User: The binder is an antibody Fv, and it covers a strand, an adjoining loop and a helical face of a winged helix-turn-helix domain-containing protein from Anaerolineae.

The target sequence is: MNNEQSHSATPLRLIDRDLYLNGSEQPIRLRPLETRLLTTLLRYSNQTVSRATLMREVWQTDFLDDTRTLDVHIHWLRQKIEEDPNRPRRLVTIKGVGYCLVLDGQRRKGNR

The starting design is: VH: EVQLVESGGGLVQPGGSLRLSCAASEFISSNDFMSWVRQAPGKGLEWVSVIYNNIIEAYADSVKGRFTISRDSSKNTLYLQMNSLRAEDTAVYYCARGVGGFSFAYWGQGTLVTVSS VL: DIQMTQPPSPLFASVGDRVTITCRASQSIGSFLAWYQQKPGKAPKLLIYKASTLQSGVPSRFSGSGSETEFTLTISSLQPDDFATYYCQQALDLPLTFGQGTKVEIK

In silico complex, binder last:
């Protein structure tokens, strides 16, 4: 019997630009664009958000020729919110589509 | 249709406290942005605070540290706890709801808060 | 913080006039702009969101245009019900901010 039951998605609280993880009393200060990115991902939490949607809503652009700015900001956000940024468990890549922010450990089953 | 009804306004002395409530007539999803917006007599609209789910809170600089937004989904109610009130907090306080963002399609009728000696 | 500026009030107009109200943001907000109508003693009412999308139930004589830093609300043929104060609001970043309002009054 595996005792991994309780290590579901860790609580996040964002108060203004201060991010609190795991009930910590010491916040992580986000840059303005990181705050906008995280707020956007939170609005779609547990759902896959396409690269196009993220570029439109966070960068206000329909020009998708180069979306590496998104990838860089996802990387920076992972440095702040992941226990291991190289093995992300909160902010996951959905290959060929975009990204998903996983909050409560509930897996999306049967819904797209 | 969604209806929002604010209550809890009244006359209070400077330094006092007041708790505003906003009851919704229909279920409010945790995925809605709920906000307080105020309007001083004869003045424009001023955003006060917003809450989204259990996760996001934000406050105008003028109220930061004194006001606390919260919600009780079991009672379908939004709250604004106002402490250390000042004369400049005198306003009609509106409850507002934004579906999927910060454009507020639903508003209550407002409740008046007067902070005066 | 993003500041929103509207022209000085009041703006005088007659029934049937084409009325144009402008709004300027202190920095680019893309198309994340809302327009509200407010009458004395009443709550604001959402007219337009995302700069140009008409809210359900709002008469088609209302339209919005613009992007980035300059935005316009247009009433194509002013009706008696349209004498009110109009606010723009940026919906991009916290803290949210409103313009100071433009009151449309009878000429």
């Amino acid at each position: 019997m595996n005792n991994e039951q309780s290590h579901s998605a860790t609580p996040l609280r964002l108060i203004d630009r201060d991010l609190y993880l795991n009930g910590s009393e010491q916040p992580i200060r986000l840059r303005p664009l990181e705050t906008r990115l995280l707020t956007t991902l939170l609005r779609y939490s547990n759902q896959t958000v396409s690269r196009a949607t993220l570029m439109r809503e966070v960068w206000q652009t329909d020009f998708l020729d180069d979306t590496r700015t998104l990838d860089v900001h996802i990387h920076w956000l992972r440095q702040k919110i992941e226990e291991d940024p190289n093995r992300p468990r909160r902010l996951v890549t959905i290959k060929g589509v975009g990204y998903c922010l996983v909050l409560d450990g509930q897996r999306r089953k049967g819904n797209r | 249709e969604v209806q929002l009804v604010e209550s809890g306004g009244g006359l209070v002395q400077p330094g006092g406290s007041l708790r505003l409530s906003c009851a919704a007539s229909e279920f409010i999803s945790s995925n809605d942005f709920m906000s307080w917006v105020r309007q001083a007599p004869g003045k424009g609209l001023e955003w006060v605070s917003v809450i989204y789910n259990n996760i996001i809170e934000a406050y105008a600089d003028s109220v930061k540290g004194r006001f606390t937004i919260s919600r009780d989904s079991s009672k379908n109610t939004l709250y604004l706890q106002m402490n250390s009130l000042r004369a400049e907090d005198t306003a009609v306080y509106y409850c507002a709801r934004g579906v999927g963002g910060f454009s507020f399609a639903y508003w209550g009728q407002g409740t008046l808060v007067t902070v005066s000696s | 913080d993003i500041q929103m500026t509207q022209p000085p009030s009041p703006l005088f107009a007659s029934v049937g006039d084409r009325v144009t109200i402008t709004c300027r943001a202190s920095q680019s907000i893309g198309s994340f702009l809302a327009w509200y109508q407010q009458k004395p003693g009443k709550a604001p009412k959402l007219l337009i969101y995302k700069a140009s999308t008409l809210q359900s139930g709002v008469p088609s004589r209302f339209s919005g245009s613009g992007s980035e830093t300059e935005f316009t609300l247009t009433i194509s043929s002013l009706q008696p019900d349209d004498f009110a104060t109009y606010y723009c609001q940026q919906a991009l970043d916290l803290p949210l901010t409103f313009g100071q309002g433009t009151k449309v009054e009878i000429k």

What holds them together?

Expert: Every structure and outcome here is computed, and none comes from a binding measurement. Numbering runs sequentially along each chain, with no antibody scheme. Heavy CDR2 pairs its backbone with target Leu14 and Asp16 and rests against Leu42, while heavy Phe33 and Tyr52 meet target Arg43. The light chain reaches target Arg36, Glu57 and Gln60. Salt bridges join heavy Glu57 to target Arg13, heavy Lys64 to target Asp16, and light Asp93 to target Arg36.

User: The first round is heavy F33R, replacing a CDR1 ring that lies against target Arg43. What happens?

Expert: It scores far below the start, which remains the working design. No reliable binding arrangement emerges, plausibly because the mutation puts one positive charge beside another.

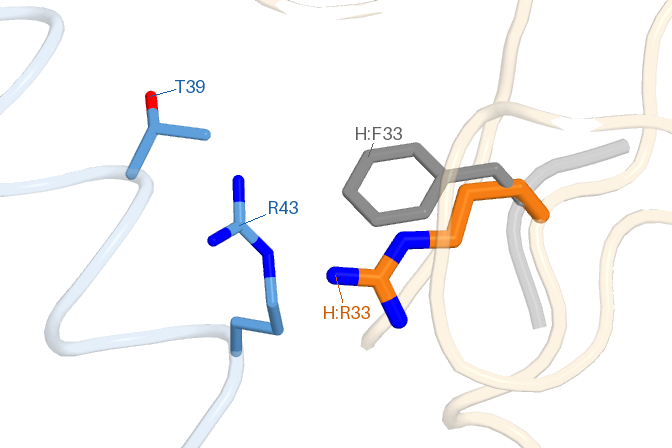
Heavy F33R is shown near target Thr39 and Arg43, with the old side chain gray, the new one orange and target residues blue. Dashes in these pictures mark polar contacts in a single prediction; the text follows the consensus of the predictions, so the two can differ.

User: What about light F32Q? That CDR1 phenylalanine presses on target Glu57 and Gln60.

Expert: This is predicted to be advantageous and becomes the working design. Gln32 leaves Glu57 and only grazes Gln60. Heavy Tyr59 gains target Ile15, heavy Ile55 trades target Leu12 for Thr10, and heavy Tyr52 loses target Leu42. A flexible amide may suit this polar patch better than a ring.

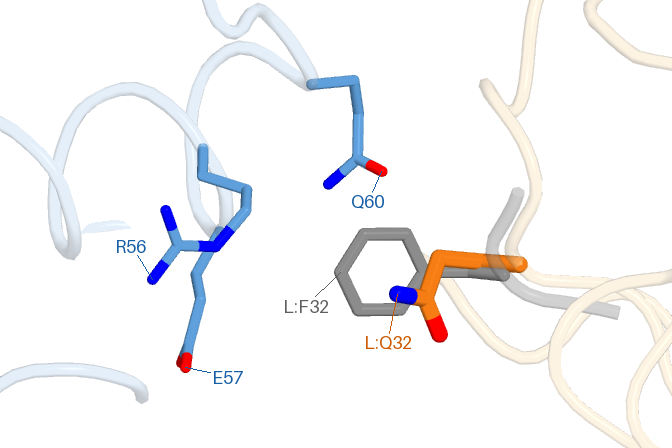
Light F32Q appears with target Arg56, Glu57 and Gln60.

User: Next is heavy G98E + light S31F. The CDR3 glycine has no lasting target contact, and the serine skims target Gln60.

Expert: The pair scores above the working design and replaces it. Glu98 makes no stable contact and Phe31 only brushes Gln60, but light Gln32 now settles against Gln60. Heavy Tyr52 regains target Leu42, while heavy Tyr59 loses Ile15. The benefit may be indirect, and neither mutation can be credited alone.

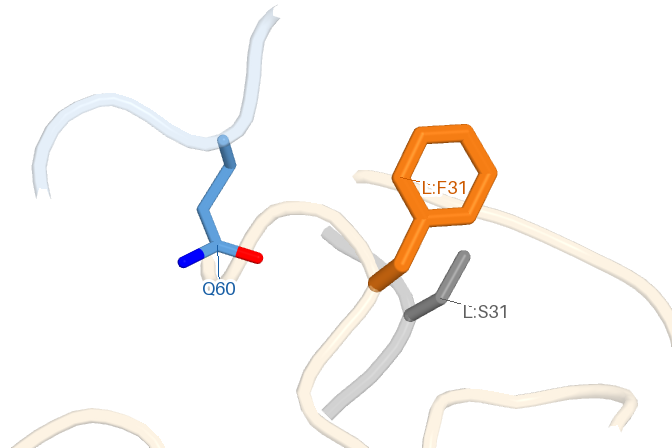
Light S31F is drawn beside target Gln60.

User: Heavy F33L puts a different hydrophobic residue in place of the ring on target Arg43. How does it fare?

Expert: It scores below the working design. Leu33 keeps no consistent hold on the target, suggesting that the arginine needs the reach and flat face of a ring.

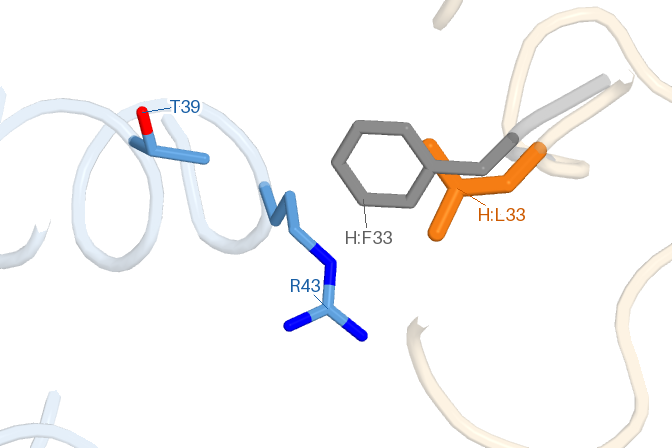
Heavy F33L is shown with target Thr39 and Arg43.

User: And light L92F, where the CDR3 leucine sits against target Arg36 and Gln60?

Expert: That is predicted to be severely damaging. Phe92 touches the same residues, while heavy Tyr52 loses target Leu42. The ring may be too bulky and displace the Fv, though the contacts leave the size of the drop unexplained.

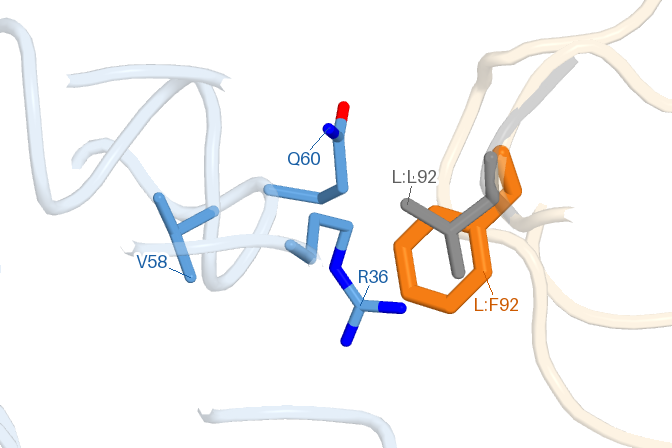
Light L92F appears among target Arg36, Val58 and Gln60.

User: Take heavy Y52G + light L92I. The tyrosine covers target Leu42 and Arg43, and the leucine meets Arg36 and Gln60.

Expert: The pair is predicted to be tolerated, scoring about level, so the working design stays. Ile92 preserves leucine's contacts, consistent with a site for medium aliphatic side chains. Gly52 loses touch, but heavy Asn53 hydrogen bonds to the backbone of target Leu42, which may compensate.

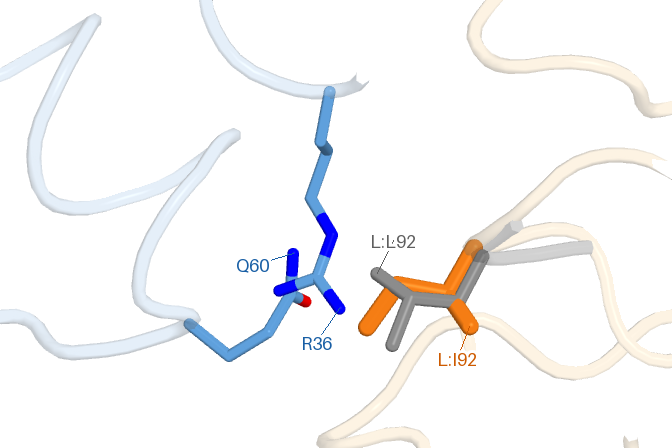
Light L92I is drawn with target Arg36 and Gln60.

User: What of light F31S + Q32F? Phe31 grazes target Gln60, and Gln32 rests on it.

Expert: Restoring the starting light chain scores far below the working design. Ser31 has no lasting contact, and Phe32 again presses on target Glu57 and Gln60. Heavy Glu98 is still present, so it evidently cannot sustain the gains alone.

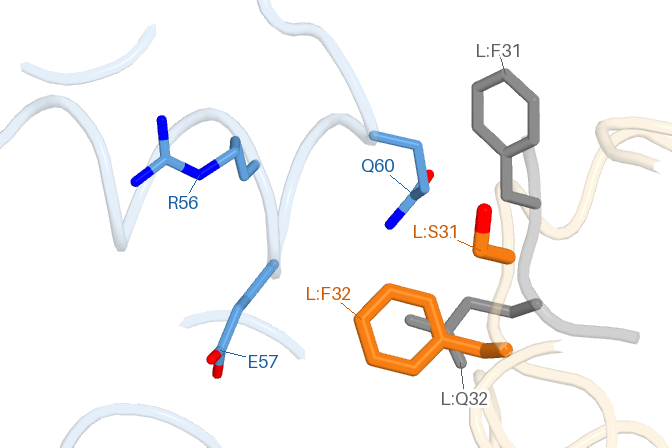
Light Q32F and F31S are shown near target Arg56, Glu57 and Gln60.

User: Now heavy I55T + light F31L. Ile55, in CDR2, pairs backbones with target Leu14 and contacts Leu42, while Phe31 skims Gln60.

Expert: Together they are predicted to be highly damaging. Thr55 keeps those contacts, but Leu31 and light Gln32 both lose Gln60. Either a polar threonine in hydrophobic surroundings or weaker support for Gln32 could be responsible.

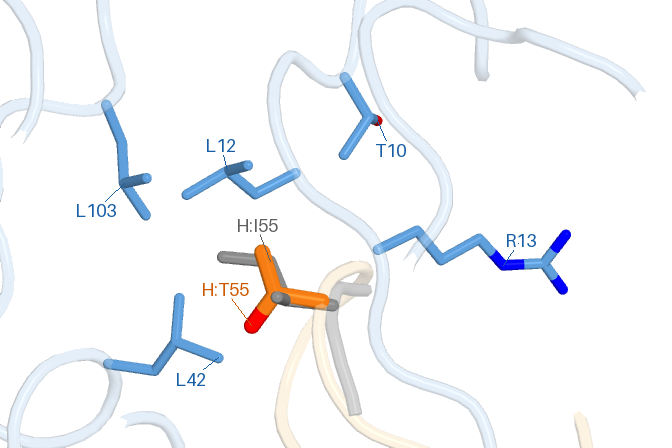
Heavy I55T appears with target Leu12, Arg13, Leu42 and Leu103.

User: How about heavy Y52G + I56P? Tyr52 lies on target Leu42 and Arg43, and Ile56 on Thr39 and Leu42.

Expert: This scores far below the working design, with no dependable placement on the target. Since Y52G was tolerated in another pairing, suspicion falls on proline, which may distort the backbone where CDR2 pairs with the target strand.

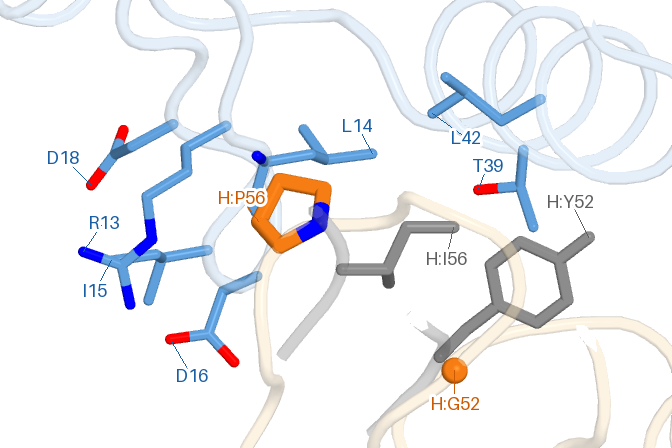
Heavy I56P and Y52G are laid onto the earlier design's pose, near target Leu14, Asp16, Thr39 and Leu42.

User: Light Q32H changes the glutamine resting on target Gln60. What is the prediction?

Expert: It is strongly damaging. His32 contacts target Glu57 instead, and heavy Tyr52 loses target Arg43. Both rings tried here lean on Glu57 and trail glutamine, which suggests that a ring seats this loop poorly.

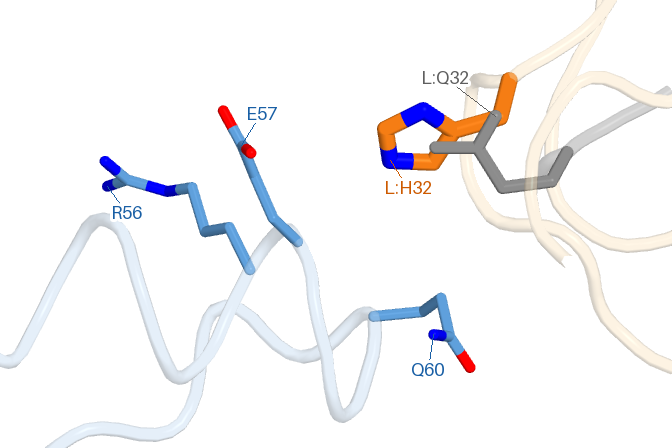
Light Q32H is drawn with target Arg56, Glu57 and Gln60.

User: Consider heavy A58D + light L92F. The CDR2 alanine brushes target Asp16, and the leucine contacts Arg36 and Gln60.

Expert: The combination falls far below the working design and yields no trustworthy complex. Heavy Asp58 might repel target Asp16, but L92F is already very damaging alone, so the aspartate cannot be judged.

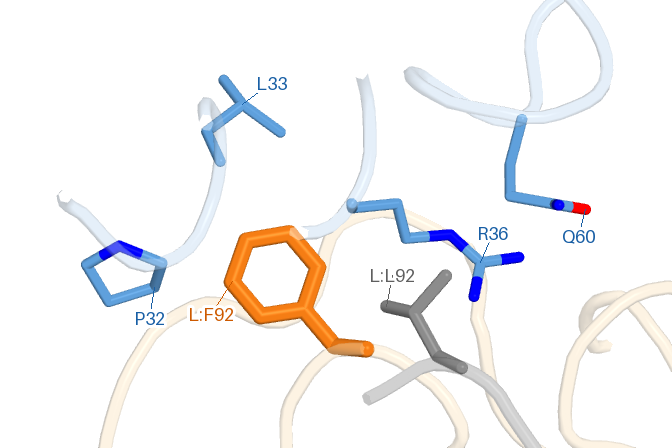
Light L92F is shown with target Pro32, Leu33, Arg36 and Gln60.

User: And heavy N54E + light F31L? The CDR2 asparagine just reaches target Arg13, as Phe31 does Gln60.

Expert: A large drop is predicted, making this pair very damaging. Glu54 forms no salt bridge with Arg13, and Leu31 only grazes Gln60. Heavy Phe102 gains target Thr39, but light Gln32 again loses Gln60, hinting that Phe31 helps position its neighbor.

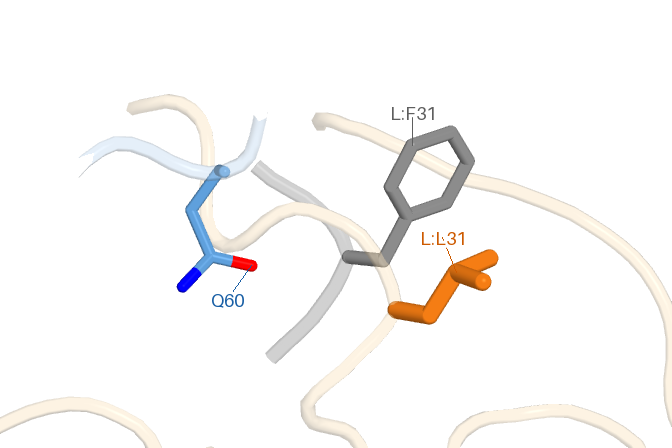
Light F31L appears beside target Gln60.

User: Next comes heavy Y52F + G101N. The tyrosine rests on target Leu42 and Arg43, and the CDR3 glycine skims Arg43.

Expert: This scores above the working design and is carried forward. Phe52 keeps both contacts without the hydroxyl, and Asn101 only brushes Arg43. Heavy Glu98 now forms a salt bridge with Arg43, and the heavy Gly100 backbone hydrogen bonds to it. A better enclosed arginine probably explains the gain, though the mutations' shares are unknown.

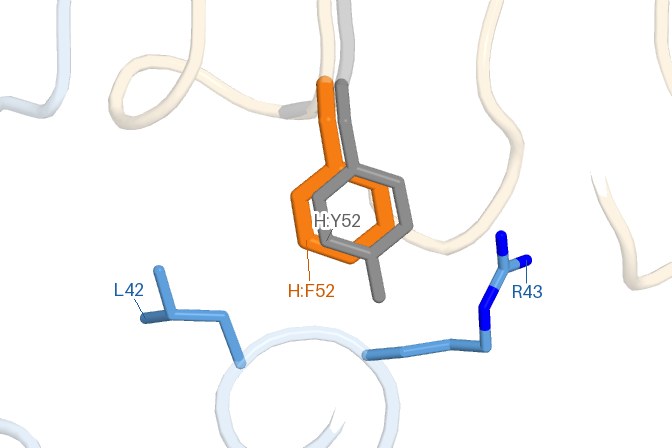
Heavy Y52F is drawn against target Leu42 and Arg43.

User: What about heavy E57D + light F31L? The CDR2 glutamate bridges to target Arg13 and pairs backbones with Leu14 and Asp16. Phe31 now lies against Gln60.

Expert: The result is below the working design. Asp57 preserves the salt bridge and backbone bonds, while Leu31 merely skims Gln60 and light Gln32 loses it. That recurring loss points toward F31L, without clearing the shorter acid.

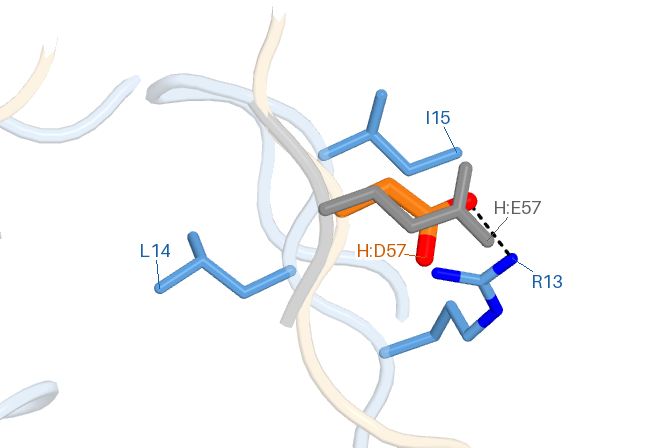
Heavy E57D is shown along target Arg13, Leu14 and Ile15.

User: Take heavy F102Q + light G30T. Phe102, in CDR3, grazes target Thr39 and Arg43, and Gly30, in CDR1, grazes Gln60.

Expert: They are predicted to be very damaging. Thr30 gains closer contact with Gln60, but Gln102 only brushes Arg43, and heavy Gly100 loses its bond to that arginine. Either the ring or the glycine may be maintaining a useful loop shape.

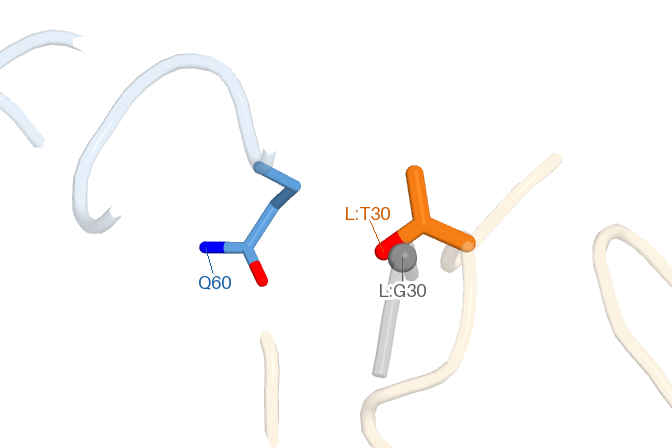
Light G30T appears next to target Gln60.

User: How does heavy G100F + light F31I do? The glycine backbone bonds to target Arg43, and Phe31 contacts Gln60.

Expert: It scores below the working design, and the Fv shifts on the target. Phe100 only skims target Arg112, and Ile31 skims Gln60. Heavy Asn101 gains a hydrogen bond to Arg43, but heavy Glu98 loses its salt bridge. Bulk in CDR3 may force the shift, although the missing light-chain ring could contribute.

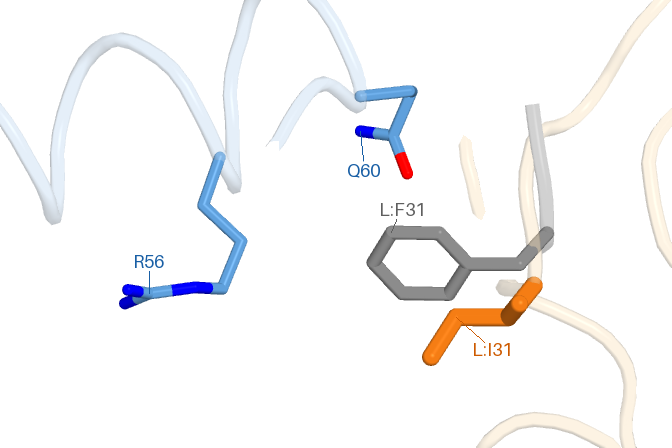
Light F31I is drawn with target Arg56 and Gln60.

User: And heavy N54K + G100A? Asn54 now has a backbone hydrogen bond with target Arg13, and Gly100 has one with Arg43.

Expert: The pair is predicted to be tolerated, with no clear change, and is not adopted. Lys54 only brushes Arg13 and Ala100 has no stable contact, so neither bond appears essential.

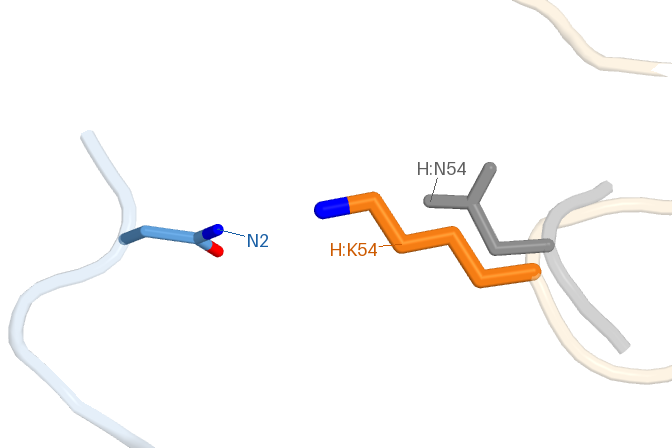
Heavy N54K is shown with target Asn2.

User: What about heavy I56V + N101P? Ile56 contacts target Leu14, Thr39 and Leu42, while Asn101 grazes Arg43.

Expert: This scores about level with the working design, which is retained. Val56 keeps only Leu14, Pro101 lies against Arg43, and heavy Gly100 loses its bond. The proline's contact may offset those losses.

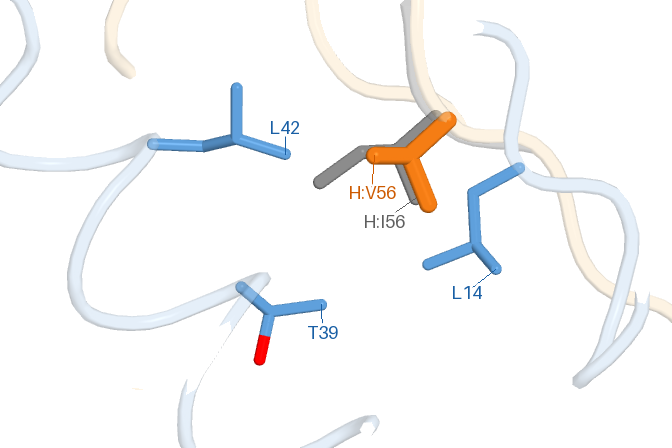
Heavy I56V appears among target Leu14, Thr39 and Leu42.

User: Which design is best overall?

Expert: The one carrying heavy Y52F + G98E + G101N and light S31F + F32Q. It scores far above the start, and its interface is predicted with confidence.

Its sequence is: VH: EVQLVESGGGLVQPGGSLRLSCAASEFISSNDFMSWVRQAPGKGLEWVSVIFNNIIEAYADSVKGRFTISRDSSKNTLYLQMNSLRAEDTAVYYCAREVGNFSFAYWGQGTLVTVSS VL: DIQMTQPPSPLFASVGDRVTITCRASQSIGFQLAWYQQKPGKAPKLLIYKASTLQSGVPSRFSGSGSETEFTLTISSLQPDDFATYYCQQALDLPLTFGQGTKVEIK

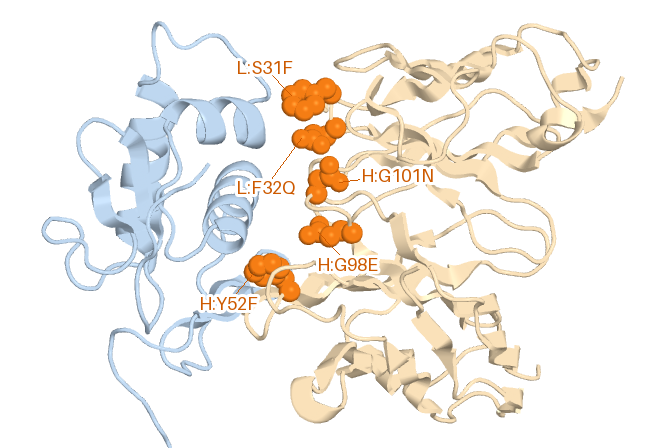
The whole final complex shows the target in pale blue and the binder in pale orange, with side chains that differ from the start as orange spheres.

User: So what does this target want from a binder?

Expert: The predictions favor surrounding target Arg43 with an aromatic ring at heavy 33 and an acid at heavy 98, with phenylalanine at heavy 52 also covering target Leu42. Along the target strand, they favor intact backbone pairing through heavy 55 and 57, with branched hydrophobic side chains at heavy 55 and 56. The salt bridges from heavy Glu57, heavy Lys64 and light Asp93 persist in the best design, though their value is never isolated.

Around target Gln60 and Arg36, the preferred light-chain residues are phenylalanine at 31, glutamine at 32 and a medium aliphatic side chain at 92. Heavy 54 and 101 appear more permissive.

The clearest things to avoid are arginine or leucine at heavy 33 and rings at light 32 or 92. Proline at heavy 56, bulk at heavy 100, replacing light Phe31, and changing heavy Phe102 or light Gly30 also look unfavorable, but that evidence comes only from paired mutations.